# Editing a helical minibinder against a PBS lyase

One arginine on this PBS lyase from Archangiaceae met every helix of the starting minibinder. It lay against a phenylalanine from helix 1, hydrogen-bonded to the backbone of helix 2 and formed a salt bridge with a glutamate from helix 3.

Target sequence: MASTCALAALLLTGSSHLGTASAALMPPSSPSAPQPHGSLHEEILRLLDSPDAIPRESDWARLGPEALSELLGIVTHPSSPEPQRSRAVAALAVVAHPEASRRLQEMLRSPVSSVRAAATLALGRRSGLEAVPVLAPLLADPNEQVRATAAQTLGRMGGAEVRKALEERLPLEESLAVREAIQQGLSYVEP

Starting binder, 65 residues: MSRRRRFIVDFLFFFFYFFFNNNNDDDDDDDYDDRVLFIKWWAYLLFDDDEYDEFLEFLREFLRR

Predicted starting complex, target first:
Amino acid sequence: MASTCALAALLLTGSSHLGTASAALMPPSSPSAPQPHGSLHEEILRLLDSPDAIPRESDWARLGPEALSELLGIVTHPSSPEPQRSRAVAALAVVAHPEASRRLQEMLRSPVSSVRAAATLALGRRSGLEAVPVLAPLLADPNEQVRATAAQTLGRMGGAEVRKALEERLPLEESLAVREAIQQGLSYVEP
Amino acid sequence: MSRRRRFIVDFLFFFFYFFFNNNNDDDDDDDYDDRVLFIKWWAYLLFDDDEYDEFLEFLREFLRR
């Protein structure tokens, strides 16, 4: 509690630059003519980096089924900045594609801990209680961030299986921050 | 403390410990915007709609210096 103000001080700006290029340009697209040469990749980056709003399922659906493969490319590309990579993983939570869940499950075994953590959140949101069996083992992940993320994600899902997994992990956990996340998760599971 | 407020406080503590507390202390404005966007993404995935709306209001209040 005493540190709540310090946390808030890290967070920024309500001022936005909603560019009001509201000079009413006609929509350019009456013709279904050949598209501008902007790539699908560039459109996906704009969505991932948009400062105003988190892209919803409909935003990804407009890009078509190849959005999944482009997001996966961002996740695996060696030059992708880590924040962008993590957001690409998170976007799989809401992409309407039948393979998204399977790919997220594969990412739970990534050698990159930030990918594992983002995949944990995304799969939990996407699959709910069905993800509990694949997420529960992450309570023992070697990385503290992944363990804490798993505890929070599982706690939001609820259920007796989750409660048991969190209770069994708590006495084994030596990190104070992860113990707090586990207790937070347990508080969400209670009736 | 209300249940939603507890979620927000616990989330901010977790985020500060695990995502802001790491290394590279280059205070670039771009990094700051990326961190704010990152917080919104994680909160969006973790919170329900009502919690997320409350989180955004809480975030906005604290950003008014």

That arginine was target R156. Nearby, binder helix 1 ran along the target's surface from E144 to Y188, while helix 2 covered a largely nonpolar patch including I54, A90 and L121.

Each variant was built on the best design so far, called the parent sequence. All structures and effects were computed, and none was confirmed by experiment.

## 1. R3->E + F19->R + E51->I

In helix 1, binder R3 grazed target Y188 and F19 rested on target Q145. E51, in helix 3, paired with target R156. Introduced into the parent sequence, these edits produced no net change in predicted binding and were dropped.

E3 and R19 found no lasting partner, and I51 only brushed R156, suggesting that the original contacts contributed little.

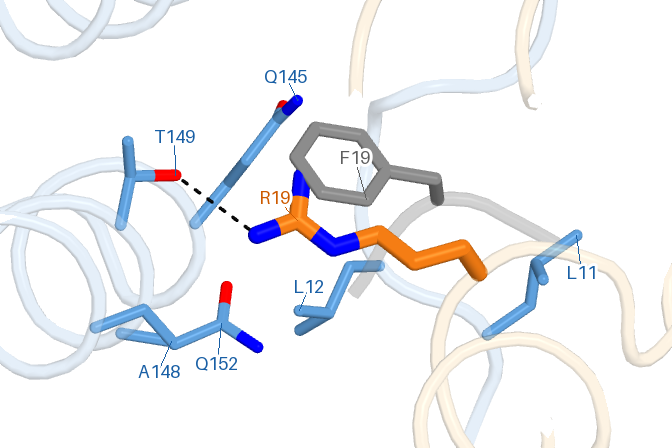
F19->R with target Q145, A148, T149 and Q152, showing the old side chain in gray, the new one in orange and target residues in blue. These views use one predicted model apiece and draw its polar contacts as dashes; the text counts only contacts that most of the models share.

## 2. E51->T

This edit replaced the binder's salt-bridge partner for target R156 with a short, neutral side chain. The variant was predicted to bind much like the parent sequence, which was retained.

T51 made no stable contact, and binder F7 also slipped off R156. Salt bridges near water often add little, which may apply here.

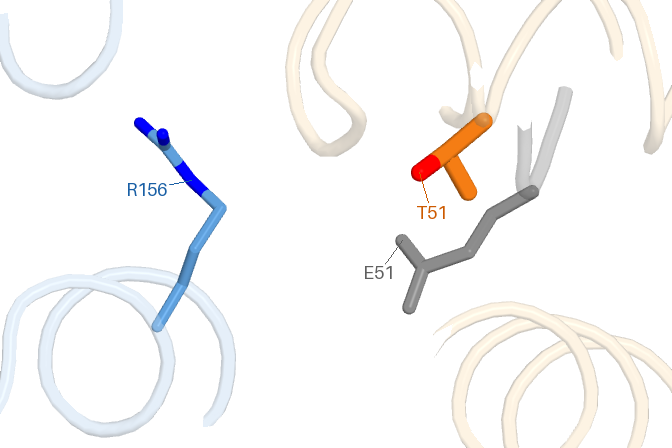
E51->T beside target R156.

## 3. R6->V + F16->V + V36->W

Binder R6 skimmed target S187, while F16 in helix 1 and V36 in helix 2 had no regular target partner. With these edits, modelled affinity held steady, and the parent sequence stayed.

None of the replacements engaged the target, so these positions probably lay outside the working interface.

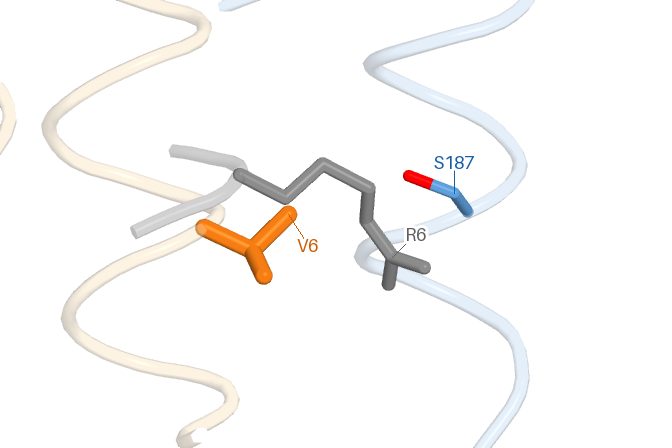
R6->V beside target S187.

## 4. W41->D + Y52->F + L59->W

Binder W41, in helix 2, nestled among target L48, I54, P55, R87, A90 and A91. In helix 3, Y52 grazed target I54 and L59 made no lasting contact. The outcome for predicted binding was a decline, and the edits were discarded.

The binder could no longer be placed reliably. Exchanging a large ring for a small, charged group in a mostly nonpolar pocket was the likeliest cause, though W41->D was never tried alone.

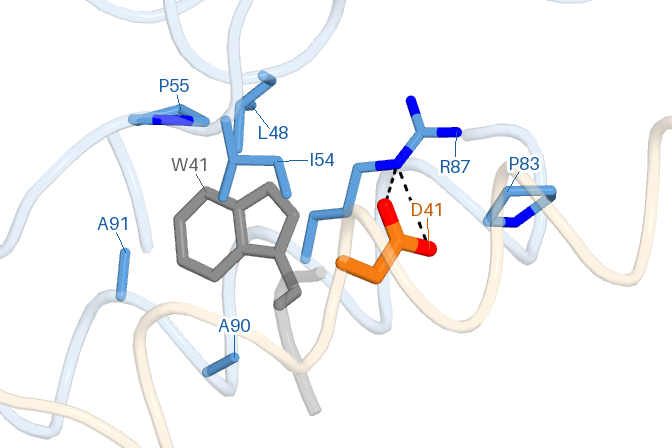
W41->D among target L48, I54, P55, R87, A90 and A91.

## 5. F19->S

Binder F19 leaned on target Q145 from helix 1. Predicted binding after its replacement with serine remained comparable, and the parent sequence kept F19.

The contact disappeared and the binder shifted. As in variant 1, this ring appeared dispensable.

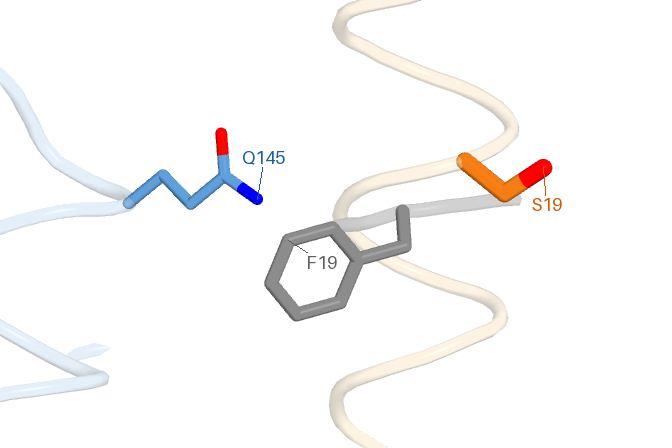
F19->S beside target Q145.

## 6. F15->W

Binder F15, in helix 1, had no consistent contact with the target. Introduced into the parent sequence, F15->W produced a large gain in predicted binding and was carried forward.

W15 settled against target Q145, A148 and Q152 and hydrogen-bonded to Q152. Tryptophan reaches farther than phenylalanine and carries a ring NH donor, which plausibly suited this mix of alanine and glutamine. The binder also moved: its F14 gained target A177 and E180, and its W42 hydrogen-bonded to target T149, although its Y44 stopped packing against target R125. Some of the benefit may have come from this reseating.

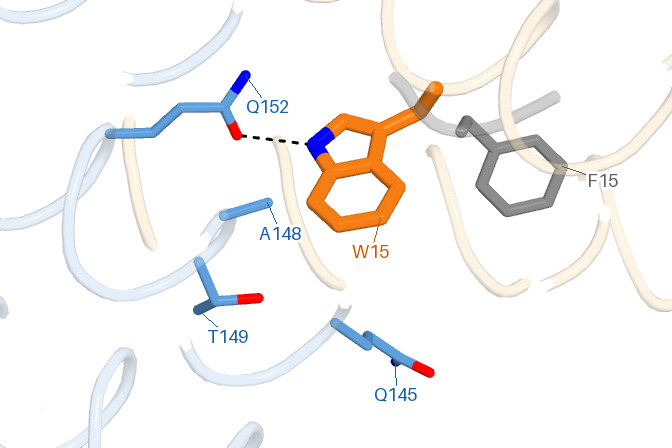
F15->W with target Q145, A148, T149 and Q152.

## 7. F14->Q

Next door, binder F14 now covered target A148, A177, E180 and A181. With glutamine there, the binder was predicted to hold the target far more loosely, so F14 stayed.

Q14 touched A181 and hydrogen-bonded to the backbone of A177, but the binder shifted and its W15 lost target A148 and Q152. A flexible amide was apparently a poor substitute for a ring on this alanine-rich surface, despite some new helix 2 contacts.

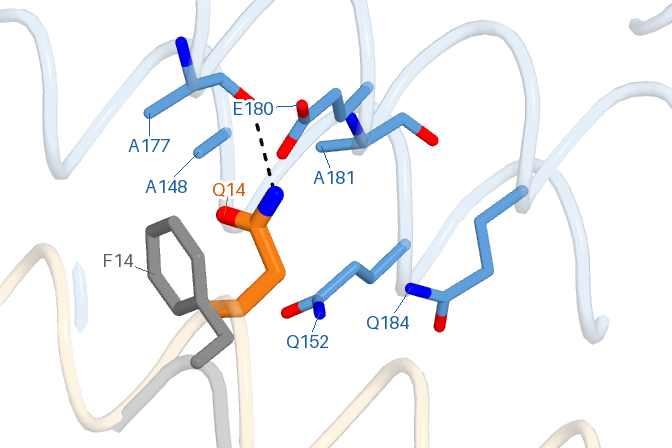
F14->Q with target A148, A177, E180 and A181, the old binder overlaid on the new pose.

## 8. D48->E

Binder D48, in the loop after helix 2, lightly touched target R156. When it was lengthened to glutamate, computed affinity held steady, and the edit was not kept.

E48 still only brushed R156, so the extra reach seemed to offer nothing.

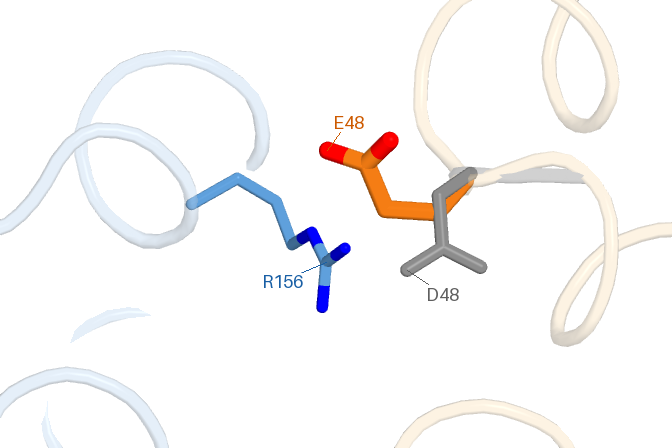
D48->E beside target R156, the old binder overlaid on the new pose.

## 9. R3->H + F14->Y + L37->K

Binder R3 now formed a salt bridge with target E190, F14 covered the alanine patch, and L37 in helix 2 lay against target R87. The predicted outcome of these edits was a steep decline in binding, and all were dropped.

H3 rested on target Y188 instead. Y14 kept the alanines but traded target E180 for Q152, while binder W15 lost target A148. K37 hydrogen-bonded to the backbone of target D49 but brought positive charge close to R87. Repulsion, the added hydroxyl and the lost salt bridge could each have contributed.

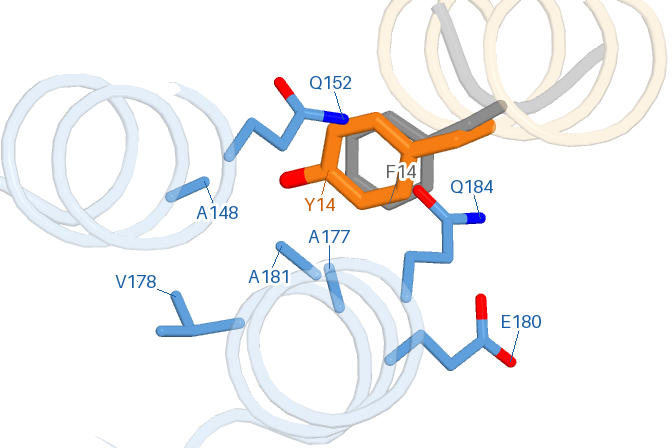
F14->Y with target A148, Q152, A177, E180 and A181, the old binder overlaid on the new pose.

## 10. W42->L

Binder W42, in helix 2, spanned target A117, A118, L121 and T149, with a hydrogen bond to T149. Predicted binding after W42->L deteriorated sharply, and W42 was retained.

L42 reached only L121, and binder W41 and L45 lost target A91 and A93, respectively. Hydrophobicity alone seemed insufficient, since leucine lacks both the breadth and the NH of an indole ring.

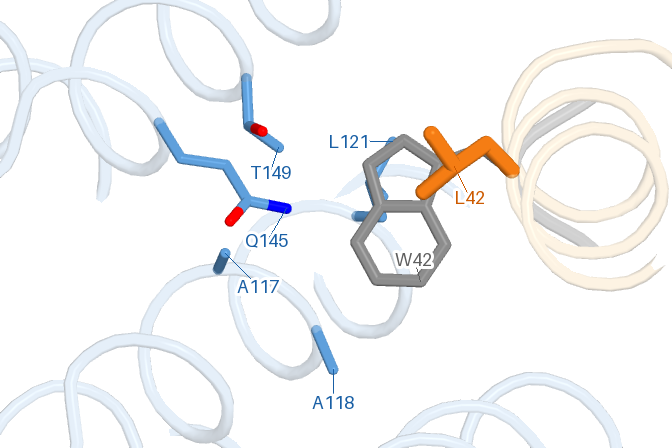
W42->L with target A117, A118, L121 and T149.

## 11. F11->Y + N24->L + F47->L

Binder F11, in helix 1, rested on target Q152. In the loops, N24 had no steady partner and F47 skimmed target R125. Introduced into the parent sequence, the edits produced a large loss in predicted binding and were set aside.

Y11 still met Q152, L24 stayed unengaged, and the backbone of L47 hydrogen-bonded to R125. These contacts did not explain the loss.

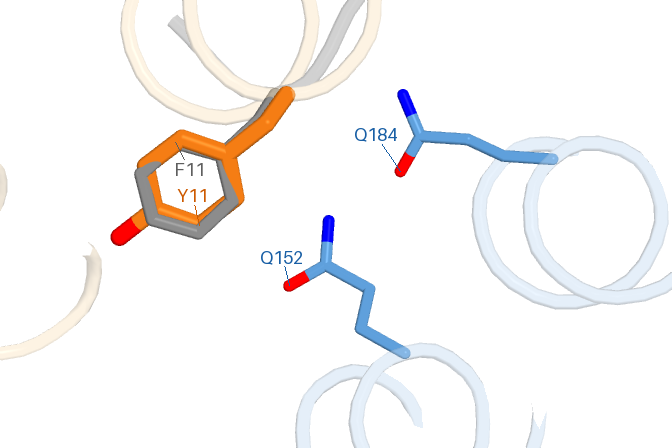
F11->Y with target Q152 and Q184.

## 12. L46->K

At the end of helix 2, binder L46 sat against target L121, Q152 and R156, its backbone hydrogen-bonded to R156. The lysine variant was predicted to bind far more loosely and was discarded.

No reliable bound arrangement emerged. Lysine probably forced a charge into a spot suited to nonpolar packing, beside an already positive arginine.

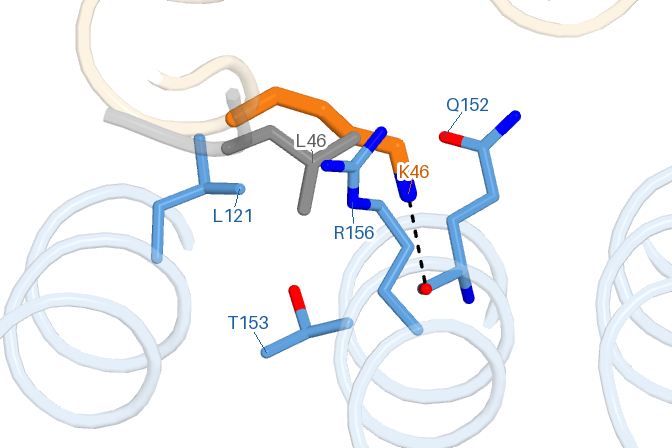
L46->K with target L121, Q152, T153 and R156.

## 13. L37->A + Y44->R + E51->K

Binder L37 touched target R87, and E51 paired with target R156. Y44, in helix 2, lay on target I54 and R56, with hydrogen bonds to target R125 and the E57 backbone. Through these edits, expected affinity fell steeply, leaving the parent sequence unchanged.

The binder shifted, A37 met target P51, and K51 made no lasting contact. R44 stayed on I54 and R56, placing like charges together. Added positive charge probably clashed with this arginine-rich surface, but no single edit could be blamed.

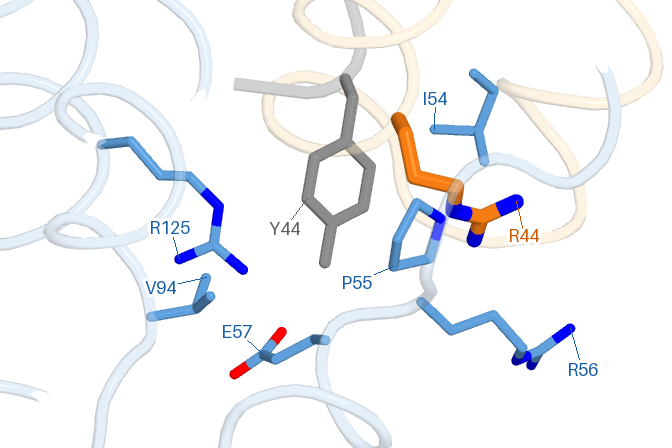
Y44->R with target I54, R56, E57 and R125.

## 14. F7->K + D10->R + D34->E

In helix 1, binder F7 lay against target R156 and Y188, and D10 touched target Q184, with a backbone hydrogen bond. D34, in helix 2, had no regular partner. The outcome for predicted binding was an improvement, and this variant became the parent sequence.

R10 kept the Q184 contacts and added a salt bridge to target E180. E34 reached target P83 and paired with R87, while binder L46 gained target Y188. K7 stayed on Y188, though near the like charge of R156. The new charge pairs plausibly outweighed that repulsion, but the edits were only introduced together.

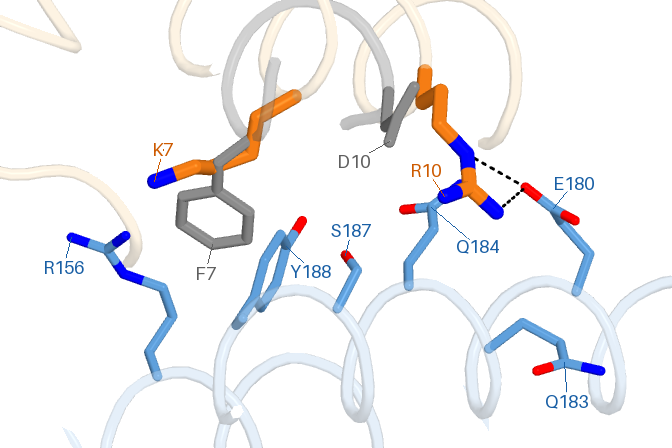
D10->R and F7->K with target R156, E180, Q184 and Y188.

## 15. F11->W

Binder F11 still rested on target Q152. Modelled binding after enlarging it to tryptophan deteriorated greatly, so F11 stayed.

W11 only grazed target Q152, Q184 and Y188, while binder W15 lost target A148 and binder F38 lost target Q145. The bigger ring probably fitted poorly and disturbed other contacts. A tight size limit would also fit variant 11, where tyrosine came with other edits.

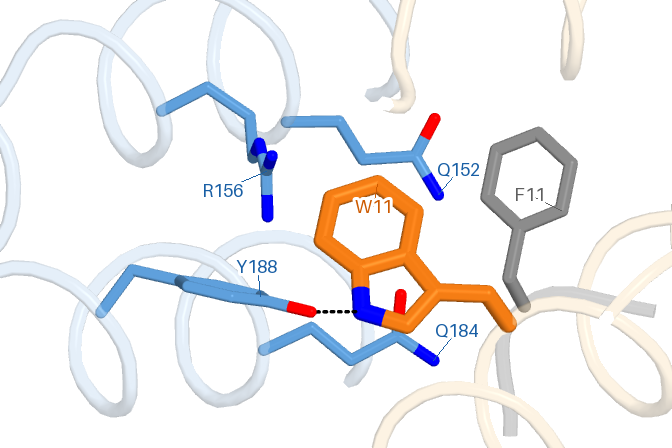
F11->W with target Q152, R156, Q184 and Y188.

## 16. R10->F

Binder R10 paired with target E180 and lay against Q184. Introduced into the parent sequence, R10->F produced a large loss in predicted binding and was not kept.

F10 touched both residues but could not form the salt bridge. Binder F11 also lost target Q152, F14 lost target E180, and L45 lost its backbone hydrogen bond to target R125. The earlier aspartate had lacked that salt bridge too, so this wider loosening probably shared the blame.

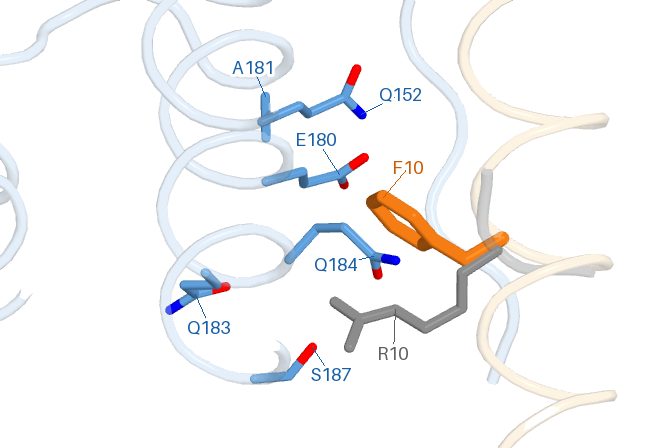
R10->F with target Q152, E180 and Q184.

## What this target wants from a binder

The best design was variant 14, carrying F7->K + D10->R + F15->W + D34->E. It was predicted to bind far better than the start, with a confidently modelled interface.

Final sequence: MSRRRRKIVRFLFFWFYFFFNNNNDDDDDDDYDERVLFIKWWAYLLFDDDEYDEFLEFLREFLRR

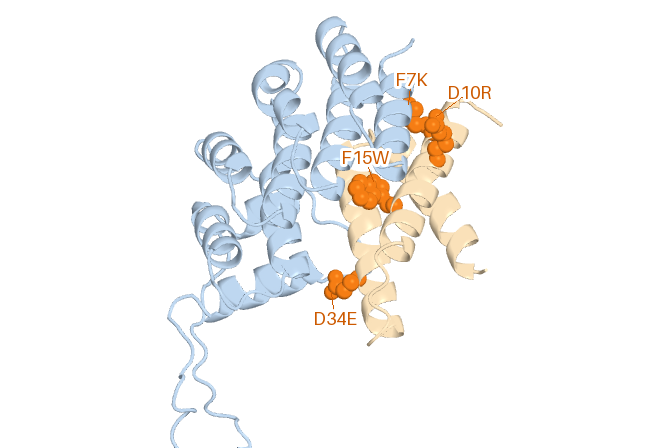
The final complex, with the target in pale blue, the binder in pale orange and side chains that differ from the start as orange spheres.

On binder helix 1, the predictions favored aromatic rings matched to their sites: phenylalanine at 11 against target Q152, phenylalanine at 14 over the target's alanines, and tryptophan at 15, hydrogen-bonded to Q152. On helix 2, they favored tryptophan at 42 against target L121 and T149, and leucine at 46 beside target R156. Binder W41 and Y44 also looked important, though both were edited only in combination.

Around this core, the predictions favored complementary charge: arginine at 10 facing target E180 and, less certainly, glutamate at 34 facing target R87. Binder positions 6, 16, 19, 36, 48 and 51 tolerated substitutions with little predicted effect.

The predictions argued against polar or charged replacements in the core, shrinking W42 and enlarging F11. They also suggested caution with positive charge near the target's arginines, especially at binder position 46 and possibly at 37 and 44, although lysine at 7 was accommodated in the best design.